# Tuning a minibinder against a bacterial head decoration protein

The target is head decoration protein: MDLIAESEMNVTSVIPMEGGSTLVSEGNVGKYGKVFASHNLYSNSSVKNAGNFDGEARALMEDGTAVGASLQGVWKRDGAKITINSLDDASNGDQNYAVIEVDMIEMKSKVKVYAI

The starting binder is: MTEEEYKAKFRGRLRMLMRLADNGVSPELVEALIFGIDRELRGAGVSLEAVLELRDAYYEEMAKFEKRKAARQ

Backbone model:
Amino acid sequence: MDLIAESEMNVTSVIPMEGGSTLVSEGNVGKYGKVFASHNLYSNSSVKNAGNFDGEARALMEDGTAVGASLQGVWKRDGAKITINSLDDASNGDQNYAVIEVDMIEMKSKVKVYAI
Amino acid sequence: MTEEEYKAKFRGRLRMLMRLADNGVSPELVEALIFGIDRELRGAGVSLEAVLELRDAYYEEMAKFEKRKAARQ
Repeated sequence: MDLIAESEMNVTSVIPMEGGSTLVSEGNVGKYGKVFASHNLYSNSSVKNAGNFDGEARALMEDGTAVGASLQGVWKRDGAKITINSLDDASNGDQNYAVIEVDMIEMKSKVKVYAI
Repeated sequence: MTEEEYKAKFRGRLRMLMRLADNGVSPELVEALIFGIDRELRGAGVSLEAVLELRDAYYEEMAKFEKRKAARQ
């Protein structure tokens, strides 16, 4: 699988909810241009600091093309660091694997996107 | 979304998981991703039978893949 983007995003909001939290992010992600994303992290009372997530992303590419994506996968937390492993289905037919390392203190994330 | 639509969507996810395994993603992570899919399907009201069918299909294909991989070594 090919690494097609390696980028930093801003975590703009953390929305605590019963049963989990939502992370809201934005940033530039390679060929996808400006990306806005949400990750709904679900808590698992049986497994500490880990669970599943679902989410959505919207990209506005440099040429004005809009792409949406359905996100699904798992998260784990070690202190202030959250690792997200995401399976992304984009509206243009792209299927990507994303590895996201979130720093909850700095409110930043580092994203690696692999074309699969 | 209907149960059949959820099944179709997540068969695509399972194929992606096989590609991740072929590219050296750890077995532990692949198992976690399968668990995440199961959690999403059950949360959406997909029947236990359908969830088990999808999981069985995945492990059957992984067994074939691991057998081919071992033969190449």

Every structure and binding effect here comes from computation, and none has been measured.

## Candidate 1

The binder mutations are p.Arg19Met in helix 1 and p.Leu33Ile in helix 2. Arg19 rests against target Ile116 and hydrogen-bonds to its backbone, while Leu33 covers target Gly73, Val74 and Asn85.

The candidate scores about level with the start, which remains the working design. Met19 keeps the packing without the hydrogen bond, Ile33 reaches only Val74, and binder Arg13 loses its salt bridge to target Asp89. The contacts don't explain why these losses are tolerated.

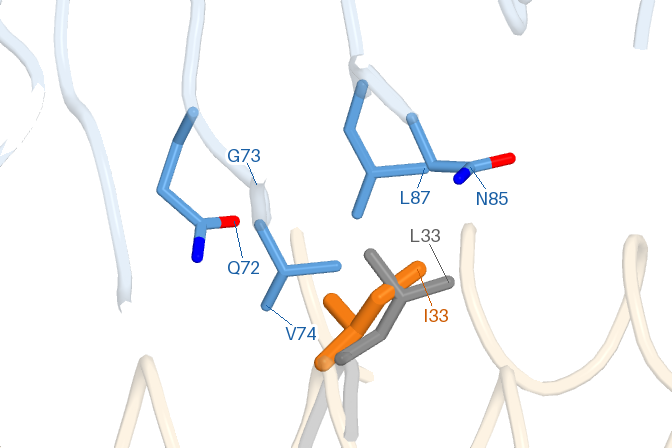
The p.Leu33Ile site, with the old side chain gray, the new one orange, and target Gln72, Gly73, Val74, Asn85 and Leu87 blue. Throughout, dashed lines are the polar contacts of just the one model drawn; some don't hold up in repeat predictions, and the text doesn't count them.

## Candidate 2

Here p.Met16Val comes with p.Phe35Gln. Met16, in helix 1, lies against target Leu87, Gln95 and Ile116, whereas Phe35, in helix 2, only grazes target Asn44.

The pair is computed to be unfavorable, and no reliable binding mode emerges. Short, branched valine may lack methionine's reach, though either mutation could be responsible.

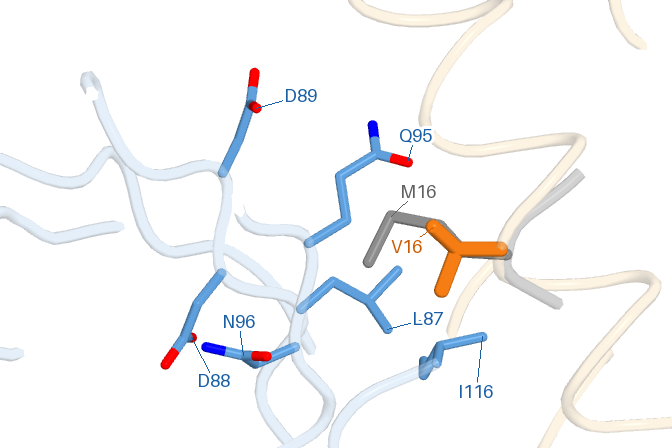
The p.Met16Val site with target Leu87, Gln95 and Ile116.

## Candidate 3

This candidate combines p.Leu20Lys, p.Asn23Phe, p.Ala32Leu and p.Arg39Asn. Leu20 touches target Met1, Tyr97 and Ile116, and Asn23 hydrogen-bonds to the Met1 backbone. Ala32 and Arg39 meet target Val74 and Asn52, respectively.

It scores below the working design and cannot be placed with confidence. Putting a charge among Leu20's hydrophobic partners is one plausible cause.

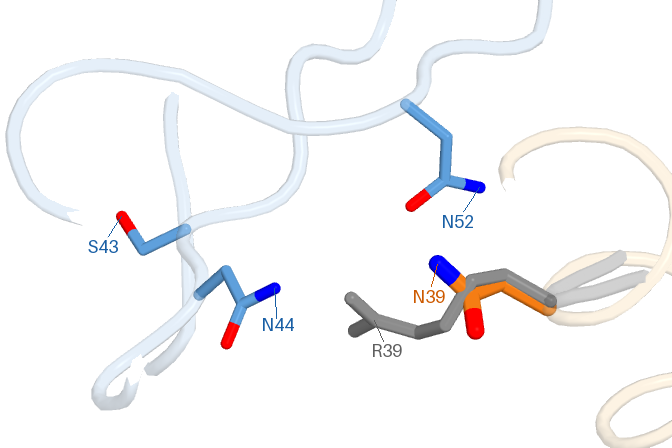
The p.Arg39Asn site, overlaid on the earlier design's pose, with target Ser43, Asn44 and Asn52.

## Candidate 4

Helix 1 takes p.Arg13Gln, p.Met16Gln, p.Leu17Ala and p.Arg19Met. Arg13 touches target Gln72 and pairs with Asp89. Met16 and Leu17 share target Leu87, and Arg19 holds target Ile116.

The set is computed to be unfavorable, with its position on the target uncertain. Removing charge pairing and hydrophobic surface together probably leaves this helix too little grip.

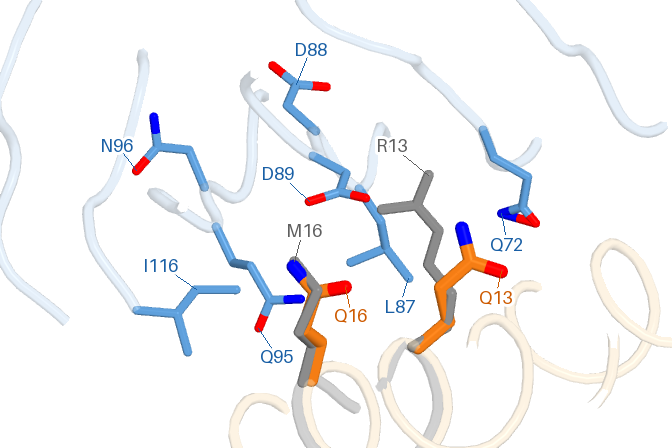
Mutations p.Met16Gln and p.Arg13Gln with target Gln72, Leu87, Asp89, Gln95 and Ile116.

## Candidate 5

With p.Arg13Lys and p.Leu20Glu, the binder changes its salt-bridge partner for target Asp89 and the leucine against target Met1, Tyr97 and Ile116.

This scores below the working design, and no dependable pose results. Lysine preserves the positive charge, so glutamate in a nonpolar setting is the likelier problem, although it is not tested alone.

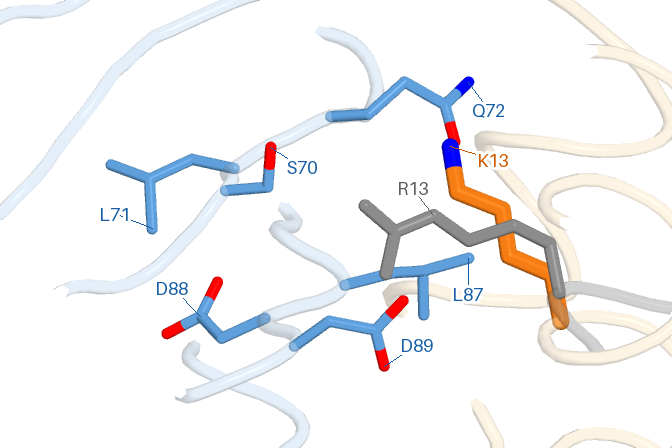
The p.Arg13Lys site, overlaid on the earlier design's pose, with target Gln72, Leu87 and Asp89.

## Candidate 6

The mutations are p.Arg19Leu, p.Leu33Pro, p.Gly36Ala and p.Arg39Leu. The arginines contact target Ile116 and Asn52, Leu33 covers target Gly73, Val74 and Asn85, and Gly36 skims target Asn52, Gln72 and Val74.

The combination is computed to be unfavorable and yields no convincing complex. Proline cannot donate a backbone hydrogen bond, so it may distort helix 2 where it meets the target's strands.

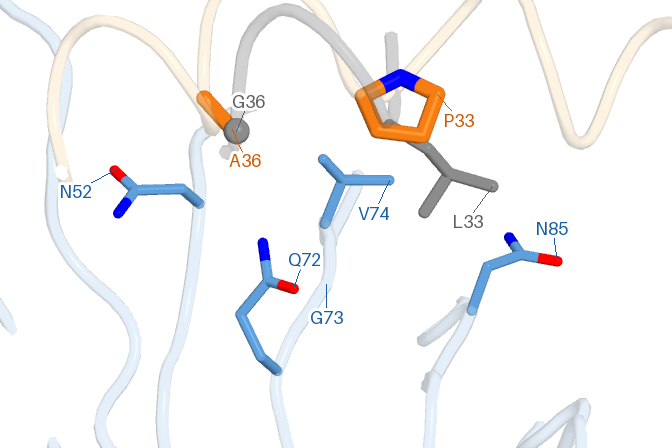
Mutations p.Leu33Pro and p.Gly36Ala, overlaid on the earlier design's pose, with target Asn52, Gly73, Val74 and Asn85.

## Candidate 7

Next come p.Arg13Phe and p.Asn23Lys. Arg13 contacts target Gln72 and Asp89, while Asn23 hydrogen-bonds to the backbone of target Met1.

The pair scores far above the working design, and both mutations carry forward. Phe13 spreads over target Ser70, Gln72, Leu87 and Asp89, and Lys23 lies against target Met1 and Ile116. Binder Met16 also reaches target Asp88 and Asp89, and binder Arg19 hydrogen-bonds to target Gln95. Broader packing plausibly outweighs the lost salt bridge and backbone bond.

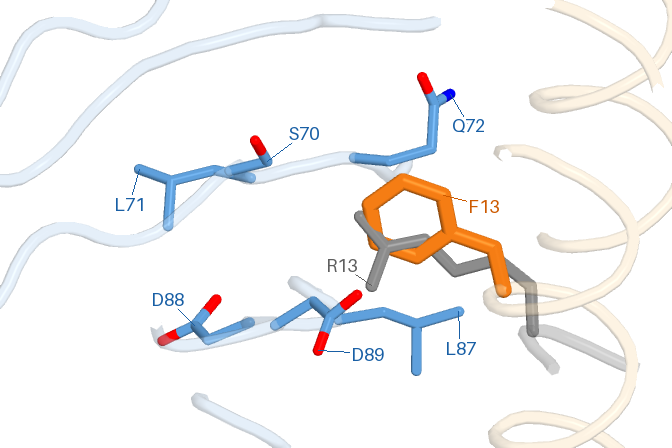
The p.Arg13Phe site with target Ser70, Gln72, Leu87 and Asp89.

## Candidate 8

Here p.Phe13Arg replaces the ring over target Ser70, Gln72, Leu87 and Asp89, alongside p.Glu40Asn in helix 2. Glu40 hydrogen-bonds to target Asn52 but sits near the like charge of target Asp54.

The result is computed to be strongly unfavorable. Arg13 hydrogen-bonds to target Ser70, Gln72 and the Leu87 backbone, and Asn40 to target Asn52 and the Phe53 backbone. Meanwhile, binder Phe10 and Met16 lose some packing, and Arg19 loses its bond to target Ile116. The new polar contacts may not repay those losses and the cost of shedding water.

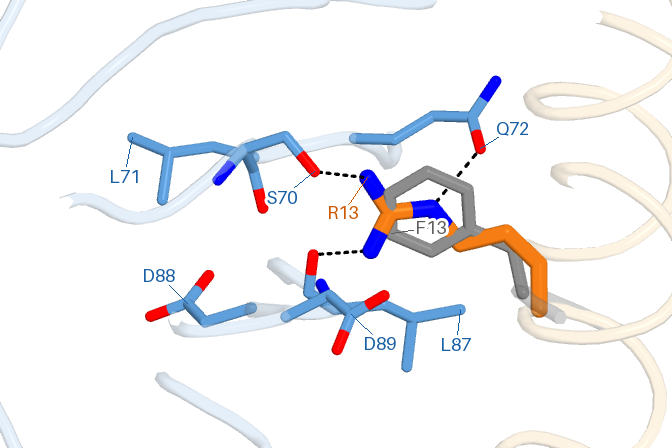
The p.Phe13Arg site with target Ser70, Gln72, Leu87 and Asp89.

## Candidate 9

The same p.Phe13Arg and p.Glu40Asn now come with p.Gly12Lys and p.Val25Met. Gly12, in helix 1, has no steady target contact, and Val25, in the loop between the helices, touches target Met1.

This candidate scores far above the working design and replaces it. Lys12 forms a salt bridge with target Asp89, Met25 lies against target Tyr97, and Arg13 and Asn40 again bond to the target's backbone. Only Lys12 and Met25 distinguish it from candidate 8, so they jointly account for the reversal, probably through charge pairing and longer hydrophobic reach. Replacing glycine may also steady the helix.

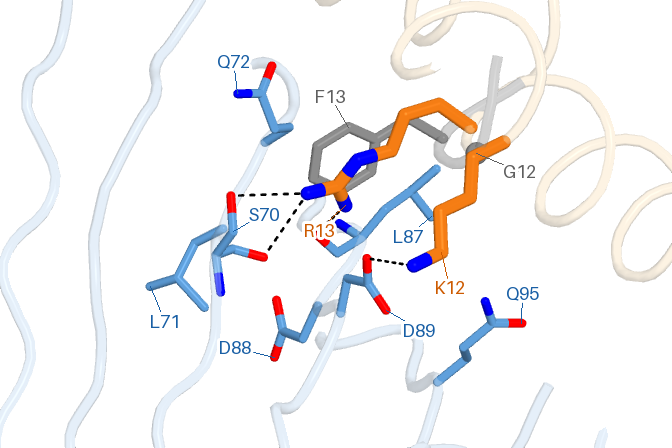
Mutations p.Phe13Arg and p.Gly12Lys with target Ser70, Gln72, Leu87 and Asp89.

## Candidate 10

This set is p.Thr2Ser, p.Arg13Tyr, p.Ala32Lys and p.Arg39Lys. Thr2 has no steady partner, Arg13 bonds to target Ser70 and Leu87, Ala32 brushes target Val74, and Arg39 touches target Asn52.

It is computed to be roughly neutral, so the working design stays. Tyr13 packs against target Gln72 and Leu87, the new lysines keep their predecessors' contacts, and binder Lys23 gains a salt bridge to target Asp2. These gains may offset arginine's lost hydrogen bonds.

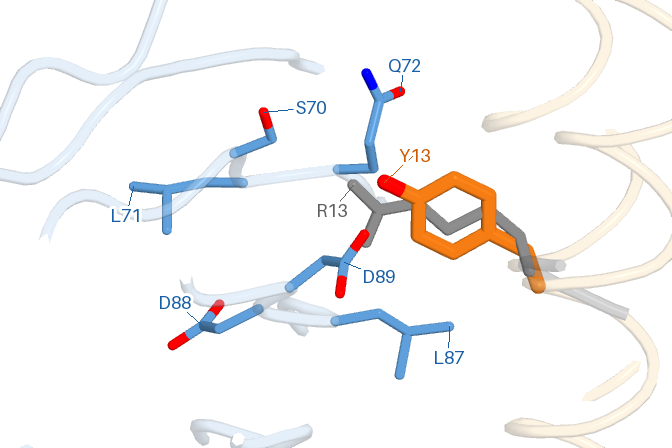
The p.Arg13Tyr site with target Ser70, Gln72 and Leu87.

## Candidate 11

Along with p.Arg13Gly, which removes the side chain bonded to target Ser70 and Leu87, helix 2 takes p.Leu29Lys, p.Ile37Asn and p.Leu41Glu. Leu29 touches target Asn85, Ile37 meets target Gln72 and Leu87, and Leu41 grazes that glutamine.

The candidate scores far below the working design. The binder shifts: Gly13 hardly reaches the target, Lys29 bonds to target Tyr97, Asn37 meets target Val47, and Leu33 leaves target Gly73 and Val74. Losing arginine and several hydrophobic side chains probably unseats the helices.

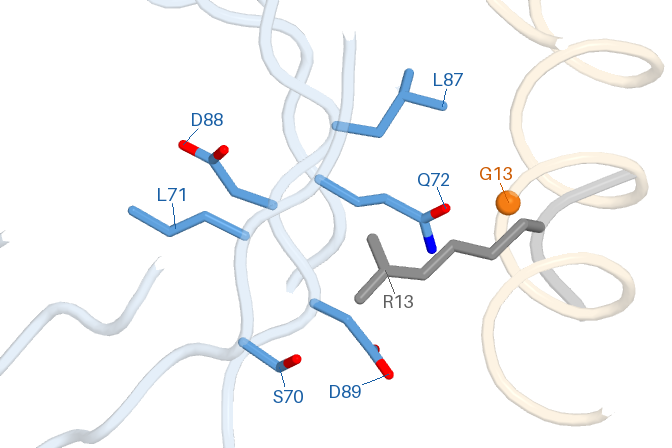
The p.Arg13Gly site with target Ser70, Gln72 and Leu87.

## Candidate 12

Now p.Arg13Tyr, p.Met16Tyr, p.Lys23Phe and p.Ile37Asn come together. Arg13, Met16 and Ile37 all contact target Leu87, and Lys23 touches target Met1.

They are computed to be strongly unfavorable, leaving no trustworthy placement. Since Tyr13 is tolerated in candidate 10, suspicion falls on the others, perhaps a rigid ring at 16 or a polar group at 37.

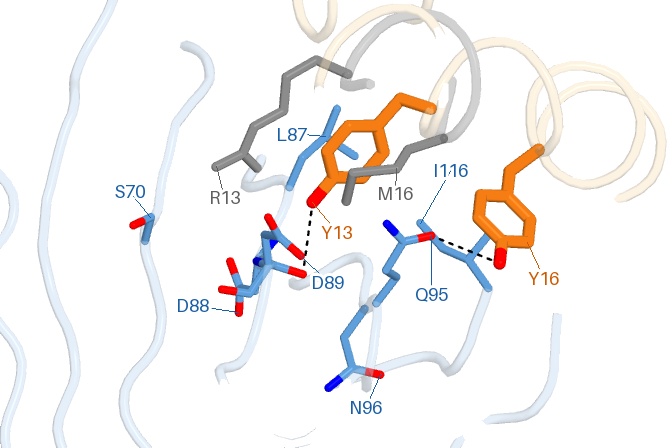
Mutations p.Arg13Tyr and p.Met16Tyr with target Ser70, Leu87, Gln95 and Ile116.

## Candidate 13

The mutations p.Lys9Met in helix 1 and p.Asp38Leu in helix 2 replace charged residues that make no steady contact with the target.

The pair scores above the working design and is kept. Met9 rests against target Gln72, and packing against target Leu87 passes from binder Ile37 to Arg13. Leu38 still has no steady partner. The added methionine contact may help, as may leucine's greater preference for helices, but their effects are not separated.

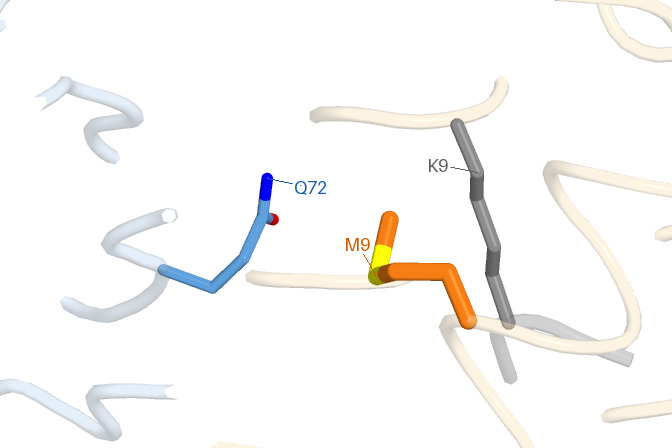
The p.Lys9Met site with target Gln72.

## Candidate 14

Here p.Met25Leu changes the loop residue against target Tyr97, and p.Leu29Phe changes the helix 2 residue against target Asn85.

The candidate scores far below the working design. Both replacements keep their partners, although binder Arg39 loses target Asn52. A poorer fit of shapes is possible, but the contacts don't explain so large a drop.

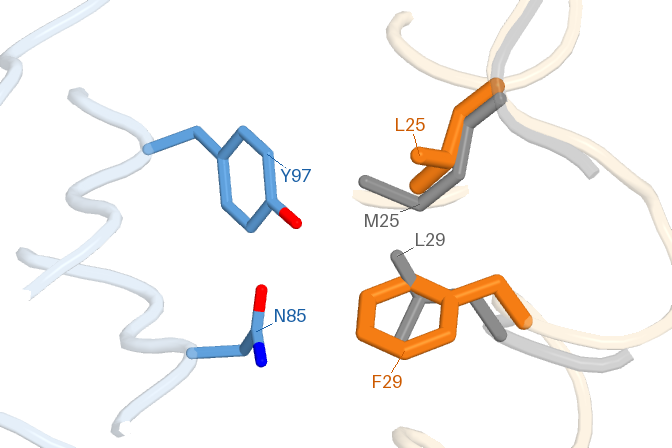
Mutations p.Leu29Phe and p.Met25Leu with target Asn85 and Tyr97.

## Candidate 15

This candidate carries p.Met9Gly, p.Arg19Val, p.Leu33Lys and p.Ile37Lys. Met9 and Ile37 touch target Gln72, Arg19 contacts target Gln95 and Ile116, and Leu33 covers target Gly73, Val74 and Asn85.

It is computed to be strongly unfavorable. The binder sits differently, with the Gly9 backbone bonded to target Gln95 and Lys33 to target Gln72, while Val19 and Lys37 make little or no contact. Charges on helix 2's hydrophobic face probably disfavor the original arrangement.

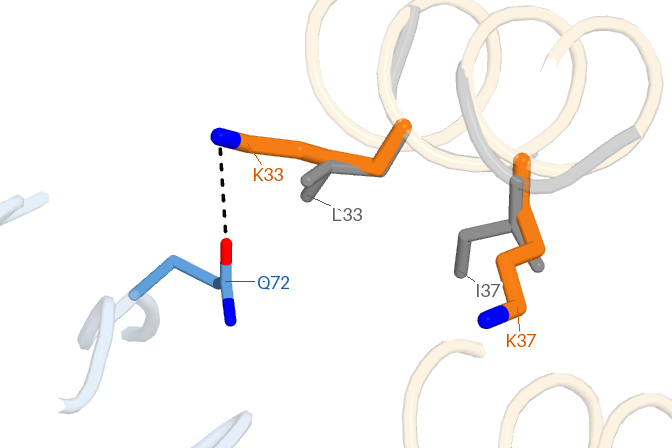
Mutations p.Leu33Lys and p.Ile37Lys with target Gln72, the old binder overlaid on the new pose.

## Candidate 16

In this pair, p.Arg19Val accompanies p.Gly36His. Arg19 bonds to target Gln95 and touches Ile116, while Gly36 skims target Asn52 and Val74.

It scores far below the working design. Val19 keeps only Ile116, and His36 presses against Asn52 and Val74. Binder Met9 and Arg13 lose packing against target Gln72, as does Leu33 against target Asn85. Histidine may wedge the surfaces apart, compounding the lost hydrogen bond.

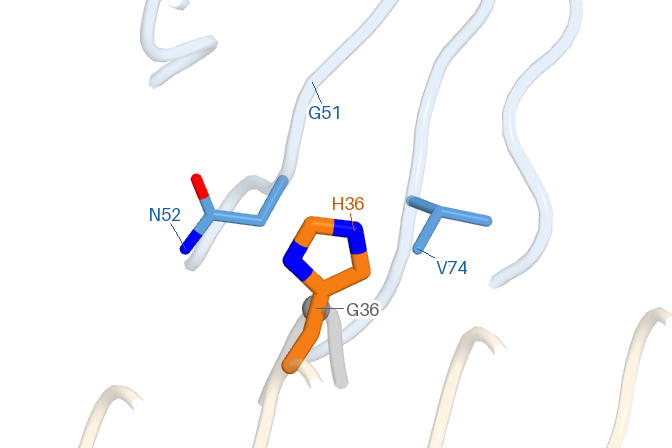
The p.Gly36His site with target Gly51, Asn52 and Val74.

## Candidate 17

Helix 1 takes p.Arg13Ala and p.Leu20Pro. In the working design, Arg13 bonds to target Ser70 and Leu87 and pairs with Asp89. Leu20 meets target Met1, Tyr97 and Ile116.

The mutations are computed to be strongly unfavorable. Ala13 only brushes Leu87, Pro20 has no steady contact, and binder Leu33 loses target Val74. Alanine seems too short, and proline may also bend the helix.

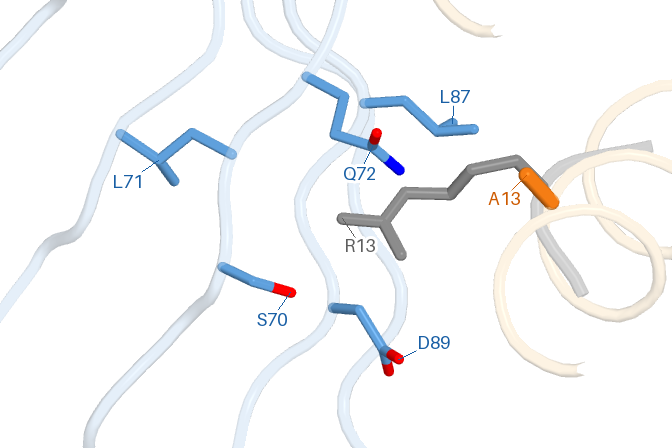
The p.Arg13Ala site with target Ser70, Gln72, Leu87 and Asp89.

## Candidate 18

The mutations p.Met16Tyr and p.Met25Ile replace one methionine against target Leu87, Gln95 and Ile116 and another against target Tyr97.

Together they score far below the working design. Ile25 keeps Tyr97 and adds target Met1, but Tyr16 loses Leu87, and binder Arg13 loses its bond to that residue's backbone. As in candidate 12, a ring may fit poorly where flexible Met16 adapts.

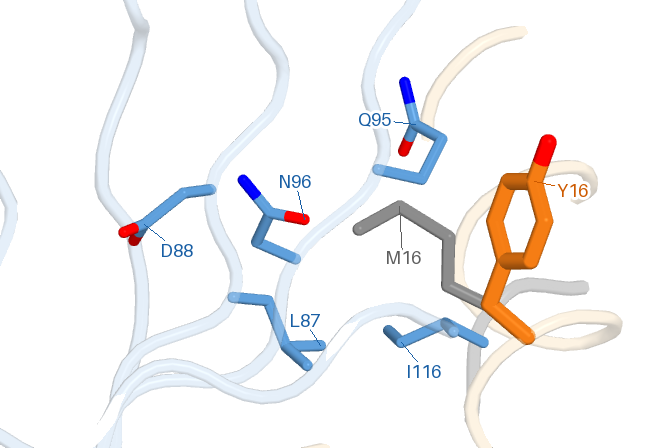
The p.Met16Tyr site with target Leu87, Gln95 and Ile116.

## Candidate 19

Here p.Arg13Gly removes the side chain engaging target Ser70, Gln72, Leu87 and Asp89, while p.Met25Phe changes the partner of target Tyr97.

The pair scores below the working design. Gly13 just grazes Leu87, Phe25 touches target Met1 and Tyr97, and binder Met9 and Asn40 lose their contacts with target Gln72. Extra loop packing apparently cannot replace arginine's network.

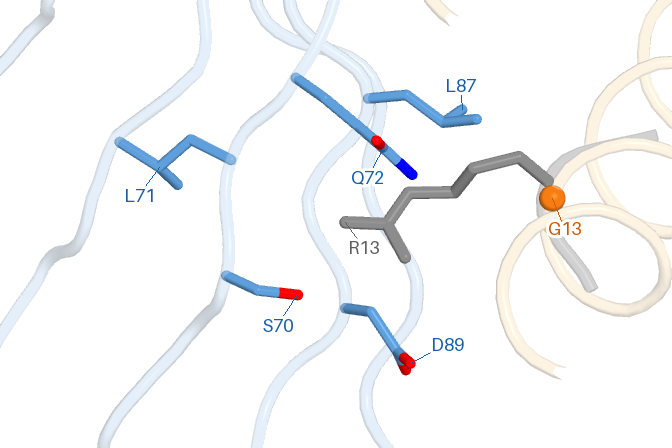
The p.Arg13Gly site with target Ser70, Gln72, Leu87 and Asp89.

## What this target wants from a binder

The best design is candidate 13: MTEEEYKAMFRKRLRMLMRLADKGMSPELVEALIFGILRNLRGAGVSLEAVLELRDAYYEEMAKFEKRKAARQ

It scores far above the start and has a confidently predicted interface. It carries p.Lys9Met, p.Gly12Lys, p.Asn23Lys, p.Val25Met, p.Asp38Leu and p.Glu40Asn.

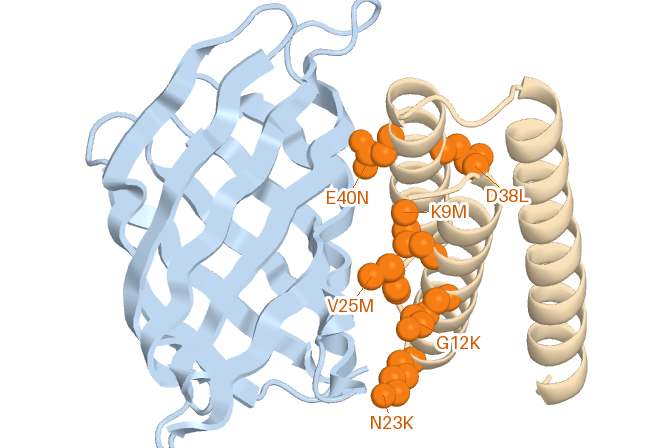
The final complex, with the target pale blue, the binder pale orange, and side chains that differ from the start as orange spheres.

On binder helix 1, the predictions favor a large side chain at 13 against target Gln72 and Leu87. Arginine offers hydrogen bonds to the target's backbone, while phenylalanine or tyrosine can serve through packing, depending on the other mutations. Nearby, the favored design pairs Lys12 with target Asp89 and sets Met9 against target Gln72. Binder Met16, Leu17, Leu20 and loop Met25 supply nonpolar cover for target Leu87, Ile116, Met1 and Tyr97. Arg19 adds a bond to target Gln95, though methionine is tolerated there in candidate 1.

On helix 2, the predictions favor aliphatic residues at 29, 33 and 37 over target Asn85, Val74 and Gln72, and little bulk at 36. The best design places Arg39 and neutral Asn40 against target Asn52, although Asn40's own contribution is never isolated.

The predictions disfavor candidates with charges at binder positions 20, 29, 33 or 37, proline in either helix, tiny residues at 13, or replacements for Met16. All of these appear alongside other mutations, so each warning is an inference from combinations.